Q: What surface does this minibinder cover? The target is a head-tail connector protein from Beijerinckiaceae, possibly just one domain.

Target: MTDYIDLADLKAHLNIIGNDDDELLNSKISAASEWIDTWILPLDPLLPVPNPLREAVRKLAADFYEHRESSNNEATIETQFDVFILLLPYREFEF

Starting binder: SEYRRRLEDAEARLVRIKKESKSEKVKEKALDIFKRAFMLGSRPSLKALAEIEREVEELEREAAAVAAAQ

This is the structural model for those sequences.
């Protein structure tokens, strides 16, 4: 399972300079990537991850990180809505 | 297809509600409906779609009422 963004991308988004939370941040990137994978069609592994999906992971992982004191990886309502909007073009259709 | 067109219309209306409403309660309801609508792509159901459409209409009325009261 490929992470959709790298650690440097997320750290830049969060304006984090140090390395103390690197392992935690990677964990949040993985969690966000896996969550998004459950909602969309499988991506072609030979192609770069589309930018809207990269943005979705960036938003979701950042939200997970900023609310990490909660007992789970539940994003805020606003973040979830923004993420689902970005996922719309990639939604699985059975017809 | 008509099913897909109806589903995408409902979703677009929910996005509009999210963008225009200042009520957190309305936005929360819109998200709940949106997530169920999102899943109707992979698990189609005309009955569920009709229910989504009714919920969107109700929420549009609620959003308008809240906005008028402000």
């Amino acid at each position: 399972m490929t992470d959709y963004i790298d650690l440097a991308d997320l750290k830049a988004h969060l304006n984090i300079i140090g390395n103390d939370d690197d392992e935690l941040l990677n964990s949040k990137i993985s969690a966000a990537s896996e969550w998004i994978d459950t909602w969309i069609l499988p991506l072609d592994p030979l192609l770069p991850v589309p930018n809207p999906l990269r943005e979705a992971v960036r938003k979701l992982a950042a939200d997970f990180y900023e609310h990490r004191e909660s007992s789970n990886n539940e994003a805020t309502i606003e973040t979830q809505f923004d993420v689902f909007i970005l996922l719309l073009p990639y939604r699985e259709f059975e017809f | 297809s008509e099913y897909r067109r109806r589903l995408e219309d409902a979703e677009a209306r929910l996005v509009r509600i999210k963008k225009e409403s200042k009520s957190e309660k309305v936005k929360e309801k819109a998200l709940d409906i949106f997530k169920r609508a999102f899943m109707l792509g992979s698990r189609p159901s005309l009955k569920a779609l009709a229910e989504i459409e009714r919920e969107v209409e109700e929420l549009e009325r609620e959003a308008a009422a809240v906005a008028a009261a402000q």

A: It covers a largely helical patch of the target: hydrophobic Trp39, Ile77, Phe81, Phe84 and Leu88, along with charged Glu78 and Arg91 and the chain's tail. All structures and outcomes here are computed rather than measured.

Q: The first trial is G41A, in the binder's second helix, where Gly41 shares a backbone hydrogen bond with target Glu94. What happens?

A: It ranks about level with the parent sequence, the best design so far, and is not kept. Ala41 rests against target Arg91 and Phe93 but loses the bond, perhaps an even trade.

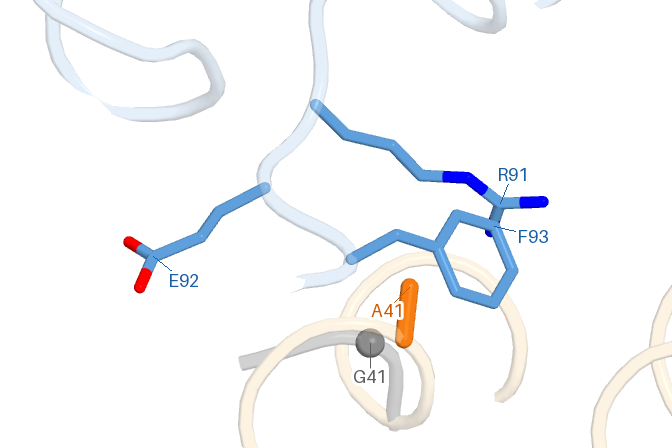
G41A beside target Arg91 and Phe93, with the old side chain gray, the new one orange and target residues blue. Each close-up shows one of several predicted models, with close polar atoms joined by dashes; some don't hold up in repeat predictions, and the text doesn't count them.

Q: And E24R? Glu24, early in that helix, has no lasting target contact.

A: Predicted binding is essentially unchanged, so the parent sequence stays. Arg24 only grazes target Ile77.

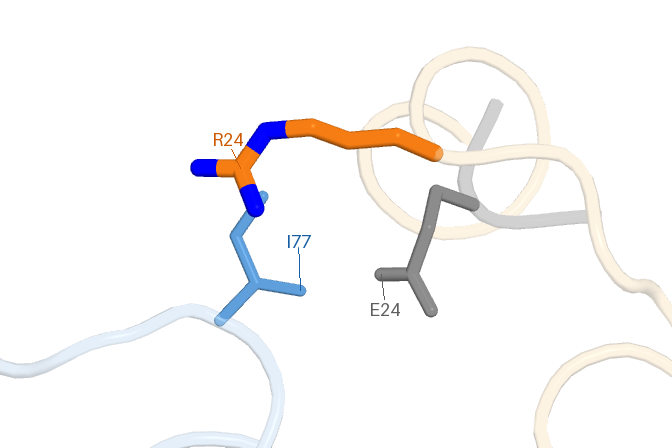
E24R near target Ile77.

Q: Binder Leu31 lies against target Ile77, Gln80 and Phe81. What does L31A do?

A: It is predicted to weaken binding. Of those three, alanine reaches only Phe81, and is probably too short to cover this hydrophobic patch.

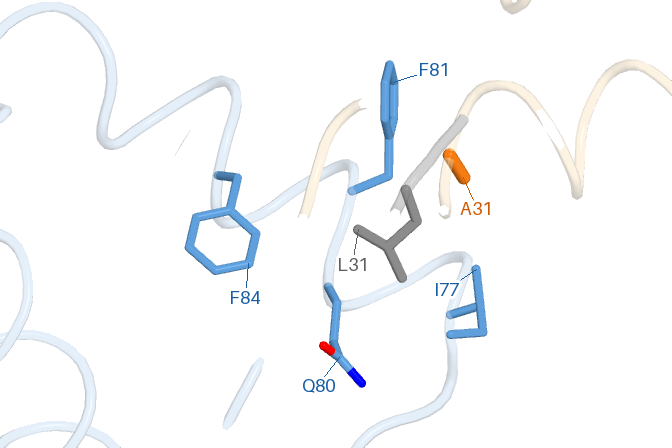
L31A with target Ile77, Gln80 and Phe81.

Q: What about F34Y, where the second helix meets target Phe81, Phe84 and Leu88?

A: It is predicted to strengthen binding and is carried forward. Tyr34 retains both target phenylalanines but leaves Leu88, while binder Val15 gains target Phe81 and binder Lys27 gains target Ile77. No hydrogen bond from the hydroxyl to the target appears, so an adjusted fit may be responsible.

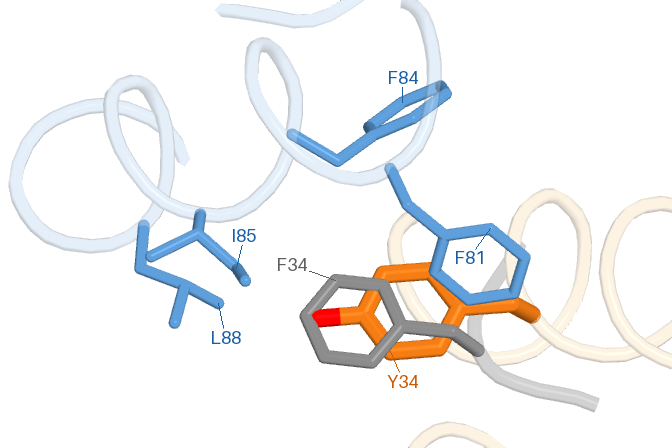
F34Y with target Phe81, Phe84 and Leu88.

Q: How do S1H, V15Y and S42D fare together? Ser1 has no target partner, Val15 touches target Phe81, and Ser42 brushes target Arg91 and Phe93.

A: They score below the parent sequence. Tyr15 contacts target Phe81 and Ile85, but Asp42 sits near target Glu92. Repulsion between these acids is plausible, though no substitution is isolated.

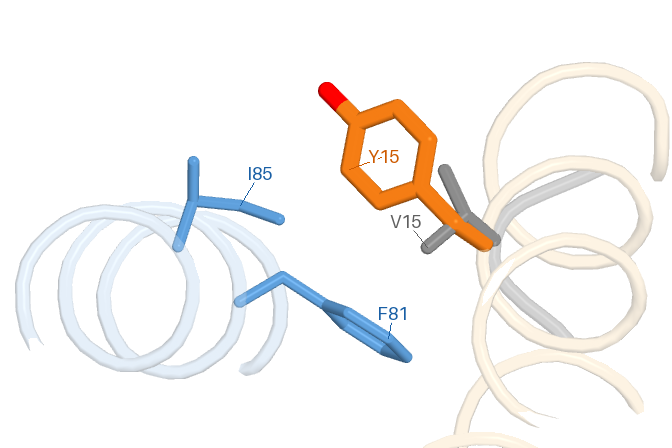
V15Y with target Phe81 and Ile85.

Q: Met39, late in the binder's second helix, leans on target Trp39. What about M39P?

A: It ranks lower. Pro39 only skims target Arg91, the binder shifts, and its Glu11 loses a salt bridge to that arginine. Proline lacks a backbone amide hydrogen and may distort the helix in this sequence.

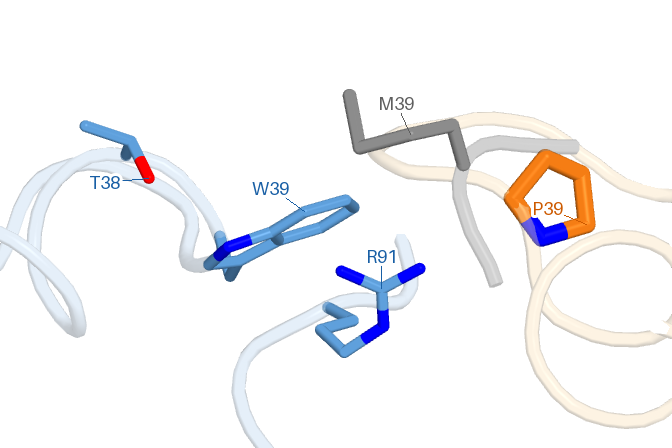
M39P near target Trp39 and Arg91.

Q: And S1N, R4T, L14I and K35R? Ser1 and Arg4 lack steady contacts, Leu14 grazes target Phe81, and Lys35 lies on target Trp39 and Phe84 while hydrogen bonding to Gln80.

A: This is a poorer predicted binder. Arg35 keeps those partners and adds a salt bridge to target Glu74, and Ile14 settles against target Phe81. The contacts do not explain the decline.

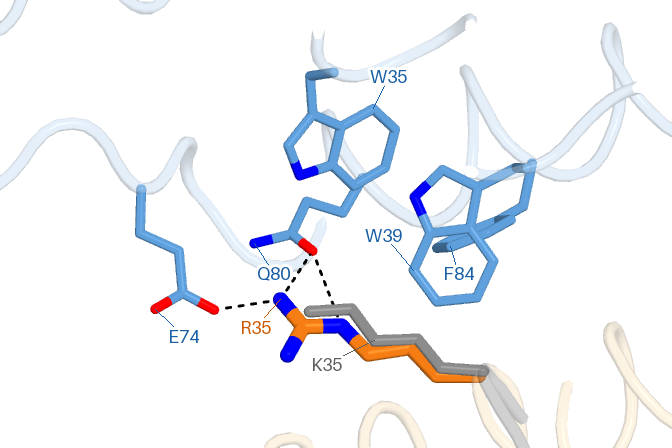
K35R with target Trp39, Glu74, Gln80 and Phe84.

Q: What of Y3F, L14K, V15I and A37I? Tyr3 has no steady partner, Leu14 and Val15 adjoin target Phe81, and Ala37 brushes target Arg91.

A: The design ranks far lower and cannot be placed reliably on the target. A charge replacing Leu14 or extra bulk replacing Ala37 might disturb the binder's own fold.

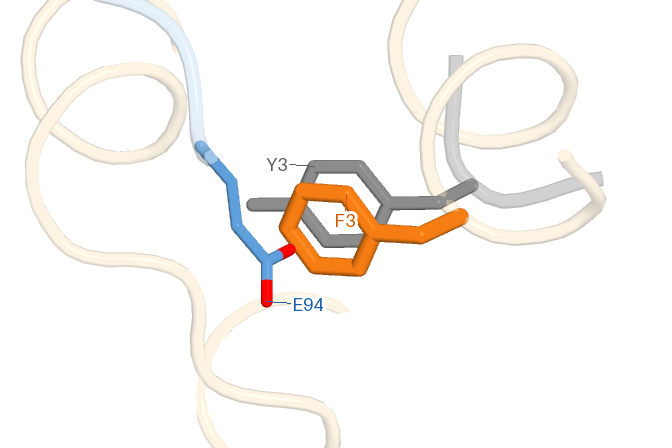
Y3F near target Glu94.

Q: E11K reverses a charge in the first helix, where Glu11 pairs with target Arg91. What follows?

A: It is predicted to weaken binding greatly. Lys11 touches target Leu88 instead, and binder Phe38 loses its backbone hydrogen bond to target Arg91. The acid probably helps hold that arginine in place, whereas lysine would repel it.

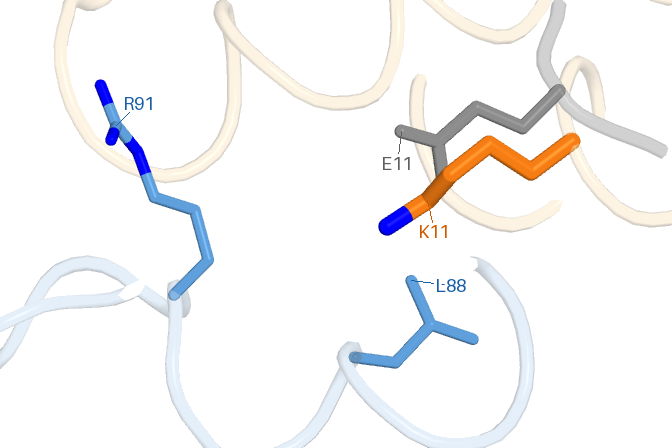
E11K with target Leu88 and Arg91.

Q: How about K18S, E24R and A65E? Lys18 touches target Phe81 and forms a salt bridge with target Glu78, Glu24 skims target Ile77, and Ala65 sits off the interface in the third helix.

A: This scores above the parent sequence and replaces it. Ser18 keeps target Phe81 but gives up the salt bridge, and the other two gain nothing. The contacts leave the improvement unexplained, and E24R alone is neutral in the earlier trial.

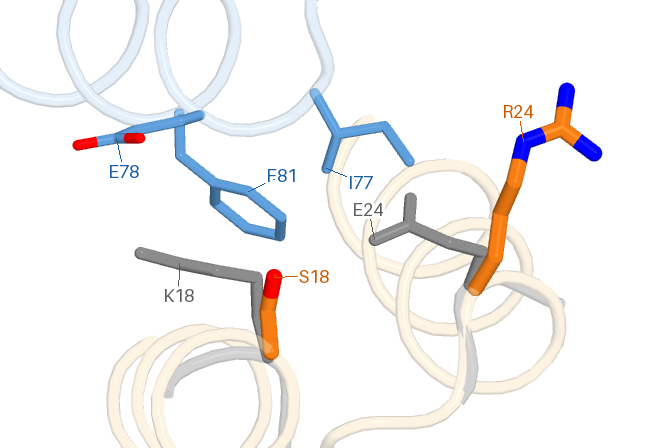
K18S and E24R with target Ile77, Glu78 and Phe81.

Q: What do A37W, F38D and G41V do? Ala37 grazes target Arg91, Phe38 nestles among target Trp39, Phe84, Leu87, Leu88 and Arg91, and Gly41 now bonds to the backbone of target Phe93.

A: They score far below the parent sequence, with no dependable binding arrangement. Putting an acid into that largely hydrophobic pocket is a likely cause, though the two bulkier neighbours may contribute.

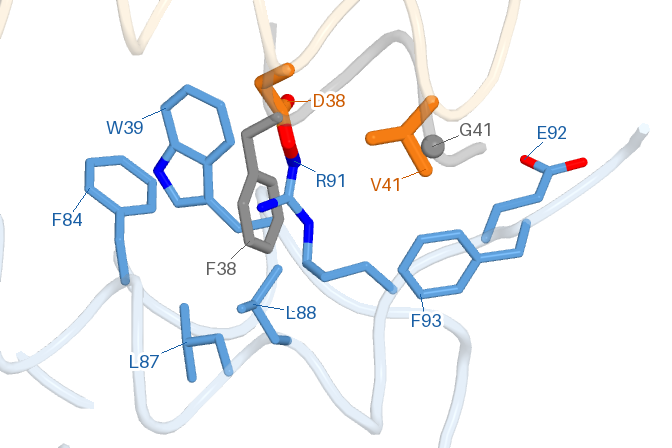
F38D and G41V with target Trp39, Phe84, Arg91 and Phe93.

Q: And Y3T, L7G, L14V and K35R? Tyr3 has no stable contact, Leu7 meets target Phe93, Leu14 brushes target Phe81, and Lys35 holds target Trp39, Gln80 and Phe84.

A: The combination ranks lower. Arg35 again reaches target Glu74, but Gly7 loses its contact. Smaller side chains and a flexible glycine may loosen the first helix.

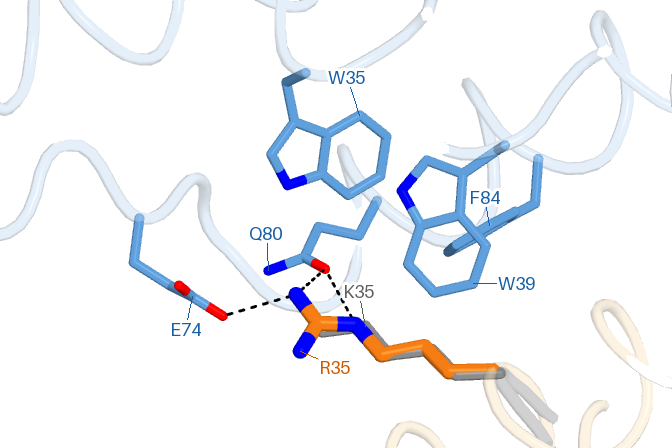
K35R among target Trp39, Glu74, Gln80 and Phe84.

Q: What about Y3F, L14K, R24Q and K27R? Tyr3 and Leu14 are as before, while Arg24 skims target Ile77 and Lys27 rests on it.

A: It is a far poorer predicted binder, although Phe3 gains target Phe95 and Arg27 pairs with target Glu78. Those contacts cannot account for it. Y3F and L14K both appear in an earlier steep drop, and a charge at binder position 14 is a reasonable but unproven suspect.

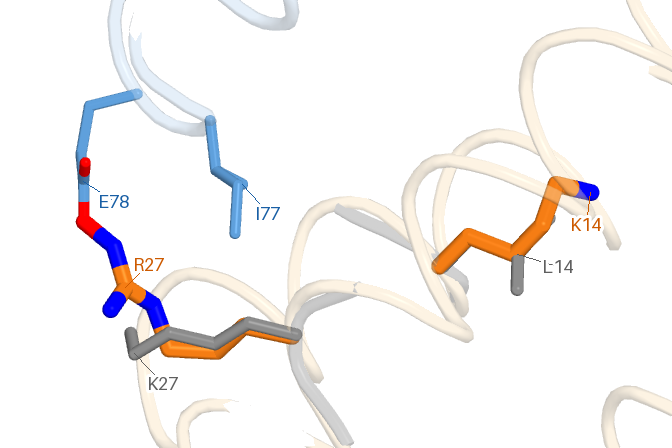
K27R and L14K with target Ile77 and Glu78.

Q: How does G41A fare in the current parent sequence, with Gly41 bonded to the backbone of target Phe93?

A: It again ranks about the same and is left out. Ala41 touches target Arg91 and Phe93, and its backbone bonds to target Glu94, so a methyl group seems to fit without adding much.

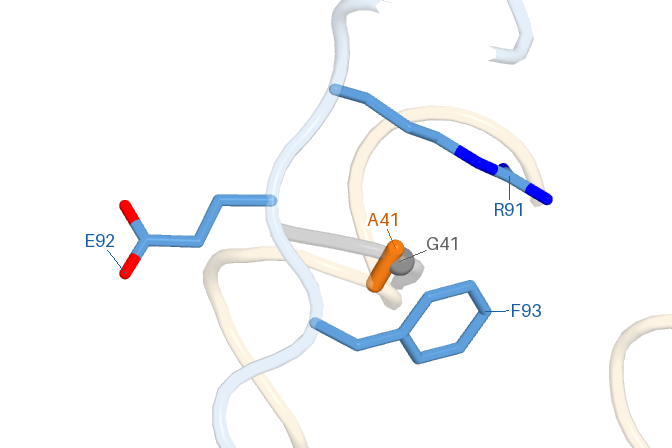
G41A with target Arg91, Glu92 and Phe93.

Q: And M39P here, where Met39 still lies against target Trp39?

A: It is predicted to weaken binding sharply, leaving the binder's placement uncertain. Helix distortion is again a possible reason.

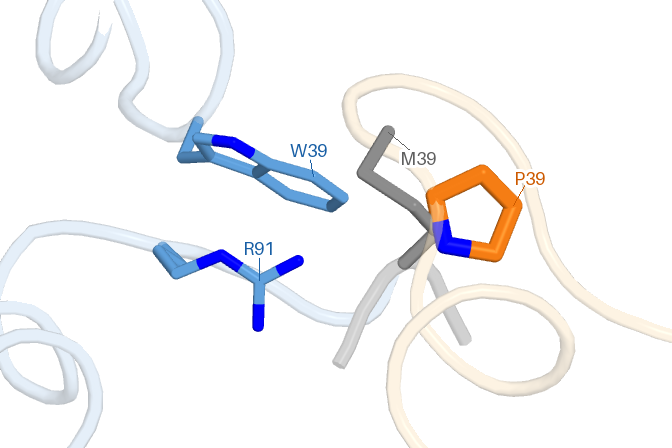
M39P beside target Trp39 and Arg91.

Q: What happens with E11Q, F38V and G41D? Glu11 pairs with target Arg91, Phe38 fills its pocket, and Gly41 bonds to target Phe93.

A: The design ranks far lower. Asp41 forms a salt bridge with target Arg91, but Gln11 hardly reaches that arginine, and Val38 loses target Leu87, Leu88 and the backbone bond to Arg91. The new pair apparently cannot offset these losses.

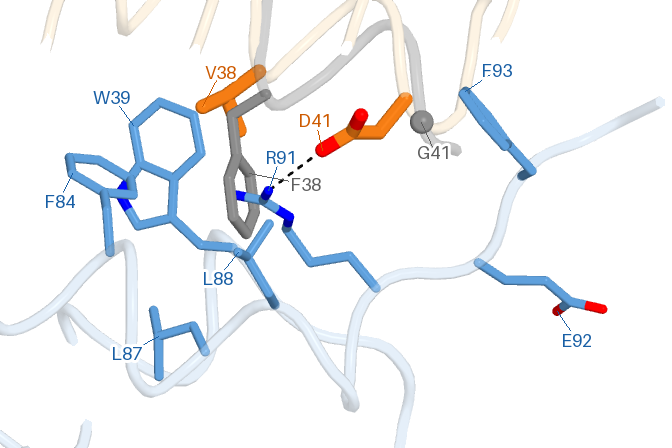
F38V and G41D with target Trp39, Leu87, Leu88 and Arg91.

Q: Ala48, in the binder's third helix, has no target partner. What does A48L do?

A: It scores about even and is not adopted. Leu48 also stays clear of the target, which probably explains the result.

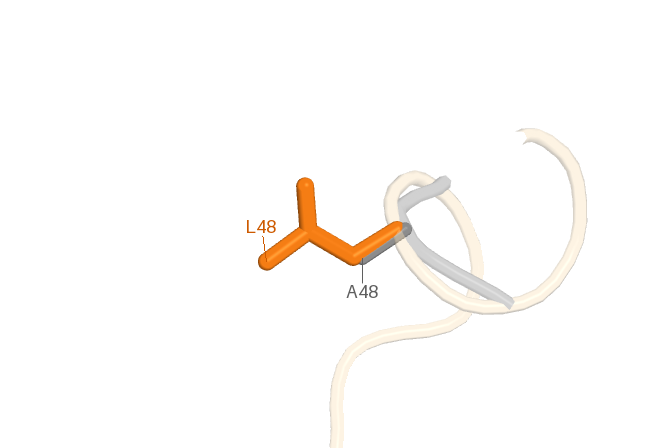
A48L, with no target residue near enough to draw.

Q: How about K25R, E28R, M39P and G41A? Lys25 has no steady contact, Glu28 touches target Ile77, Met39 meets target Trp39, and Gly41 bonds to target Phe93.

A: This is a better predicted binder and becomes the parent sequence. Arg28 keeps target Ile77 and adds a salt bridge to Glu74, while binder Arg24 now pairs with target Glu78. Pro39 rests on target Trp39, Ala41 meets target Arg91, and Arg25 stays free. The new charge pairs may drive the gain, but none is tested separately. Since M39P alone ranks lower twice, its effect appears to depend on the accompanying substitutions.

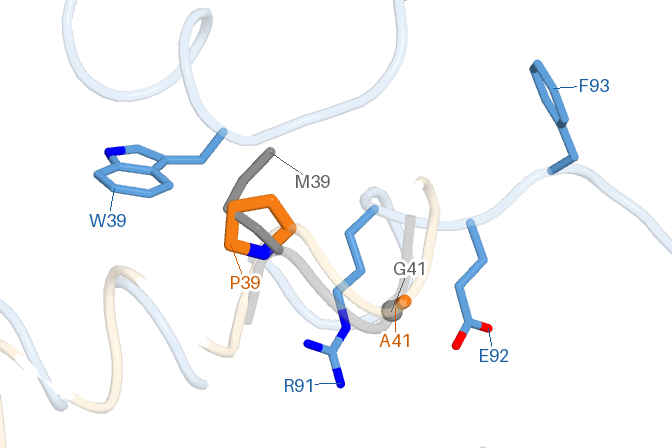
G41A and M39P with target Trp39, Arg91 and Phe93.

Q: Which design ranks highest overall?

A: That one, which scores far above the start and carries K18S, E24R, K25R, E28R, F34Y, M39P and G41A.

Final binder: SEYRRRLEDAEARLVRISKESKSRRVKRKALDIYKRAFPLASRPSLKALAEIEREVEELEREAAEVAAAQ

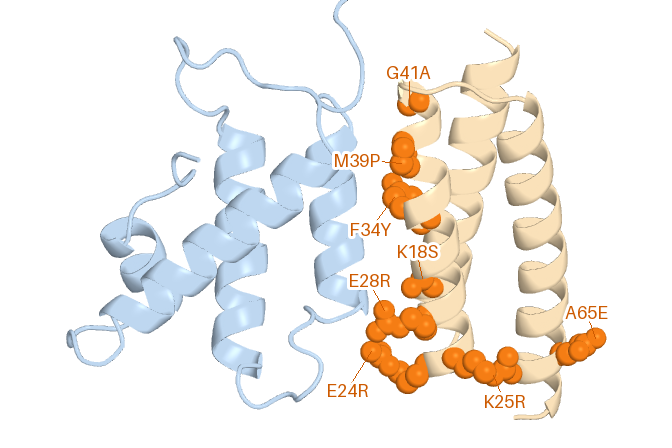
The final complex, with the target pale blue, the binder pale orange and side chains that differ from the start as orange spheres.

Q: What does this target want from a binder?

A: The predictions favor large hydrophobic side chains along the second helix: Leu31 over target Ile77 and Phe81, Tyr34 against target Phe81 and Phe84, and Phe38 in the pocket bounded by target Trp39, Leu87 and Leu88. They also favor an acid at binder position 11, facing target Arg91. Less certainly, they favor arginines at binder positions 24 and 28, facing target Glu78 and Glu74, with binder Lys35 retained and glycine or alanine at 41.

They disfavor shrinking binder Leu31, reversing the charge of Glu11, or introducing Pro39 by itself. Combinations that replace binder Leu14 or Phe38 also rank lower, even when they add a salt bridge elsewhere.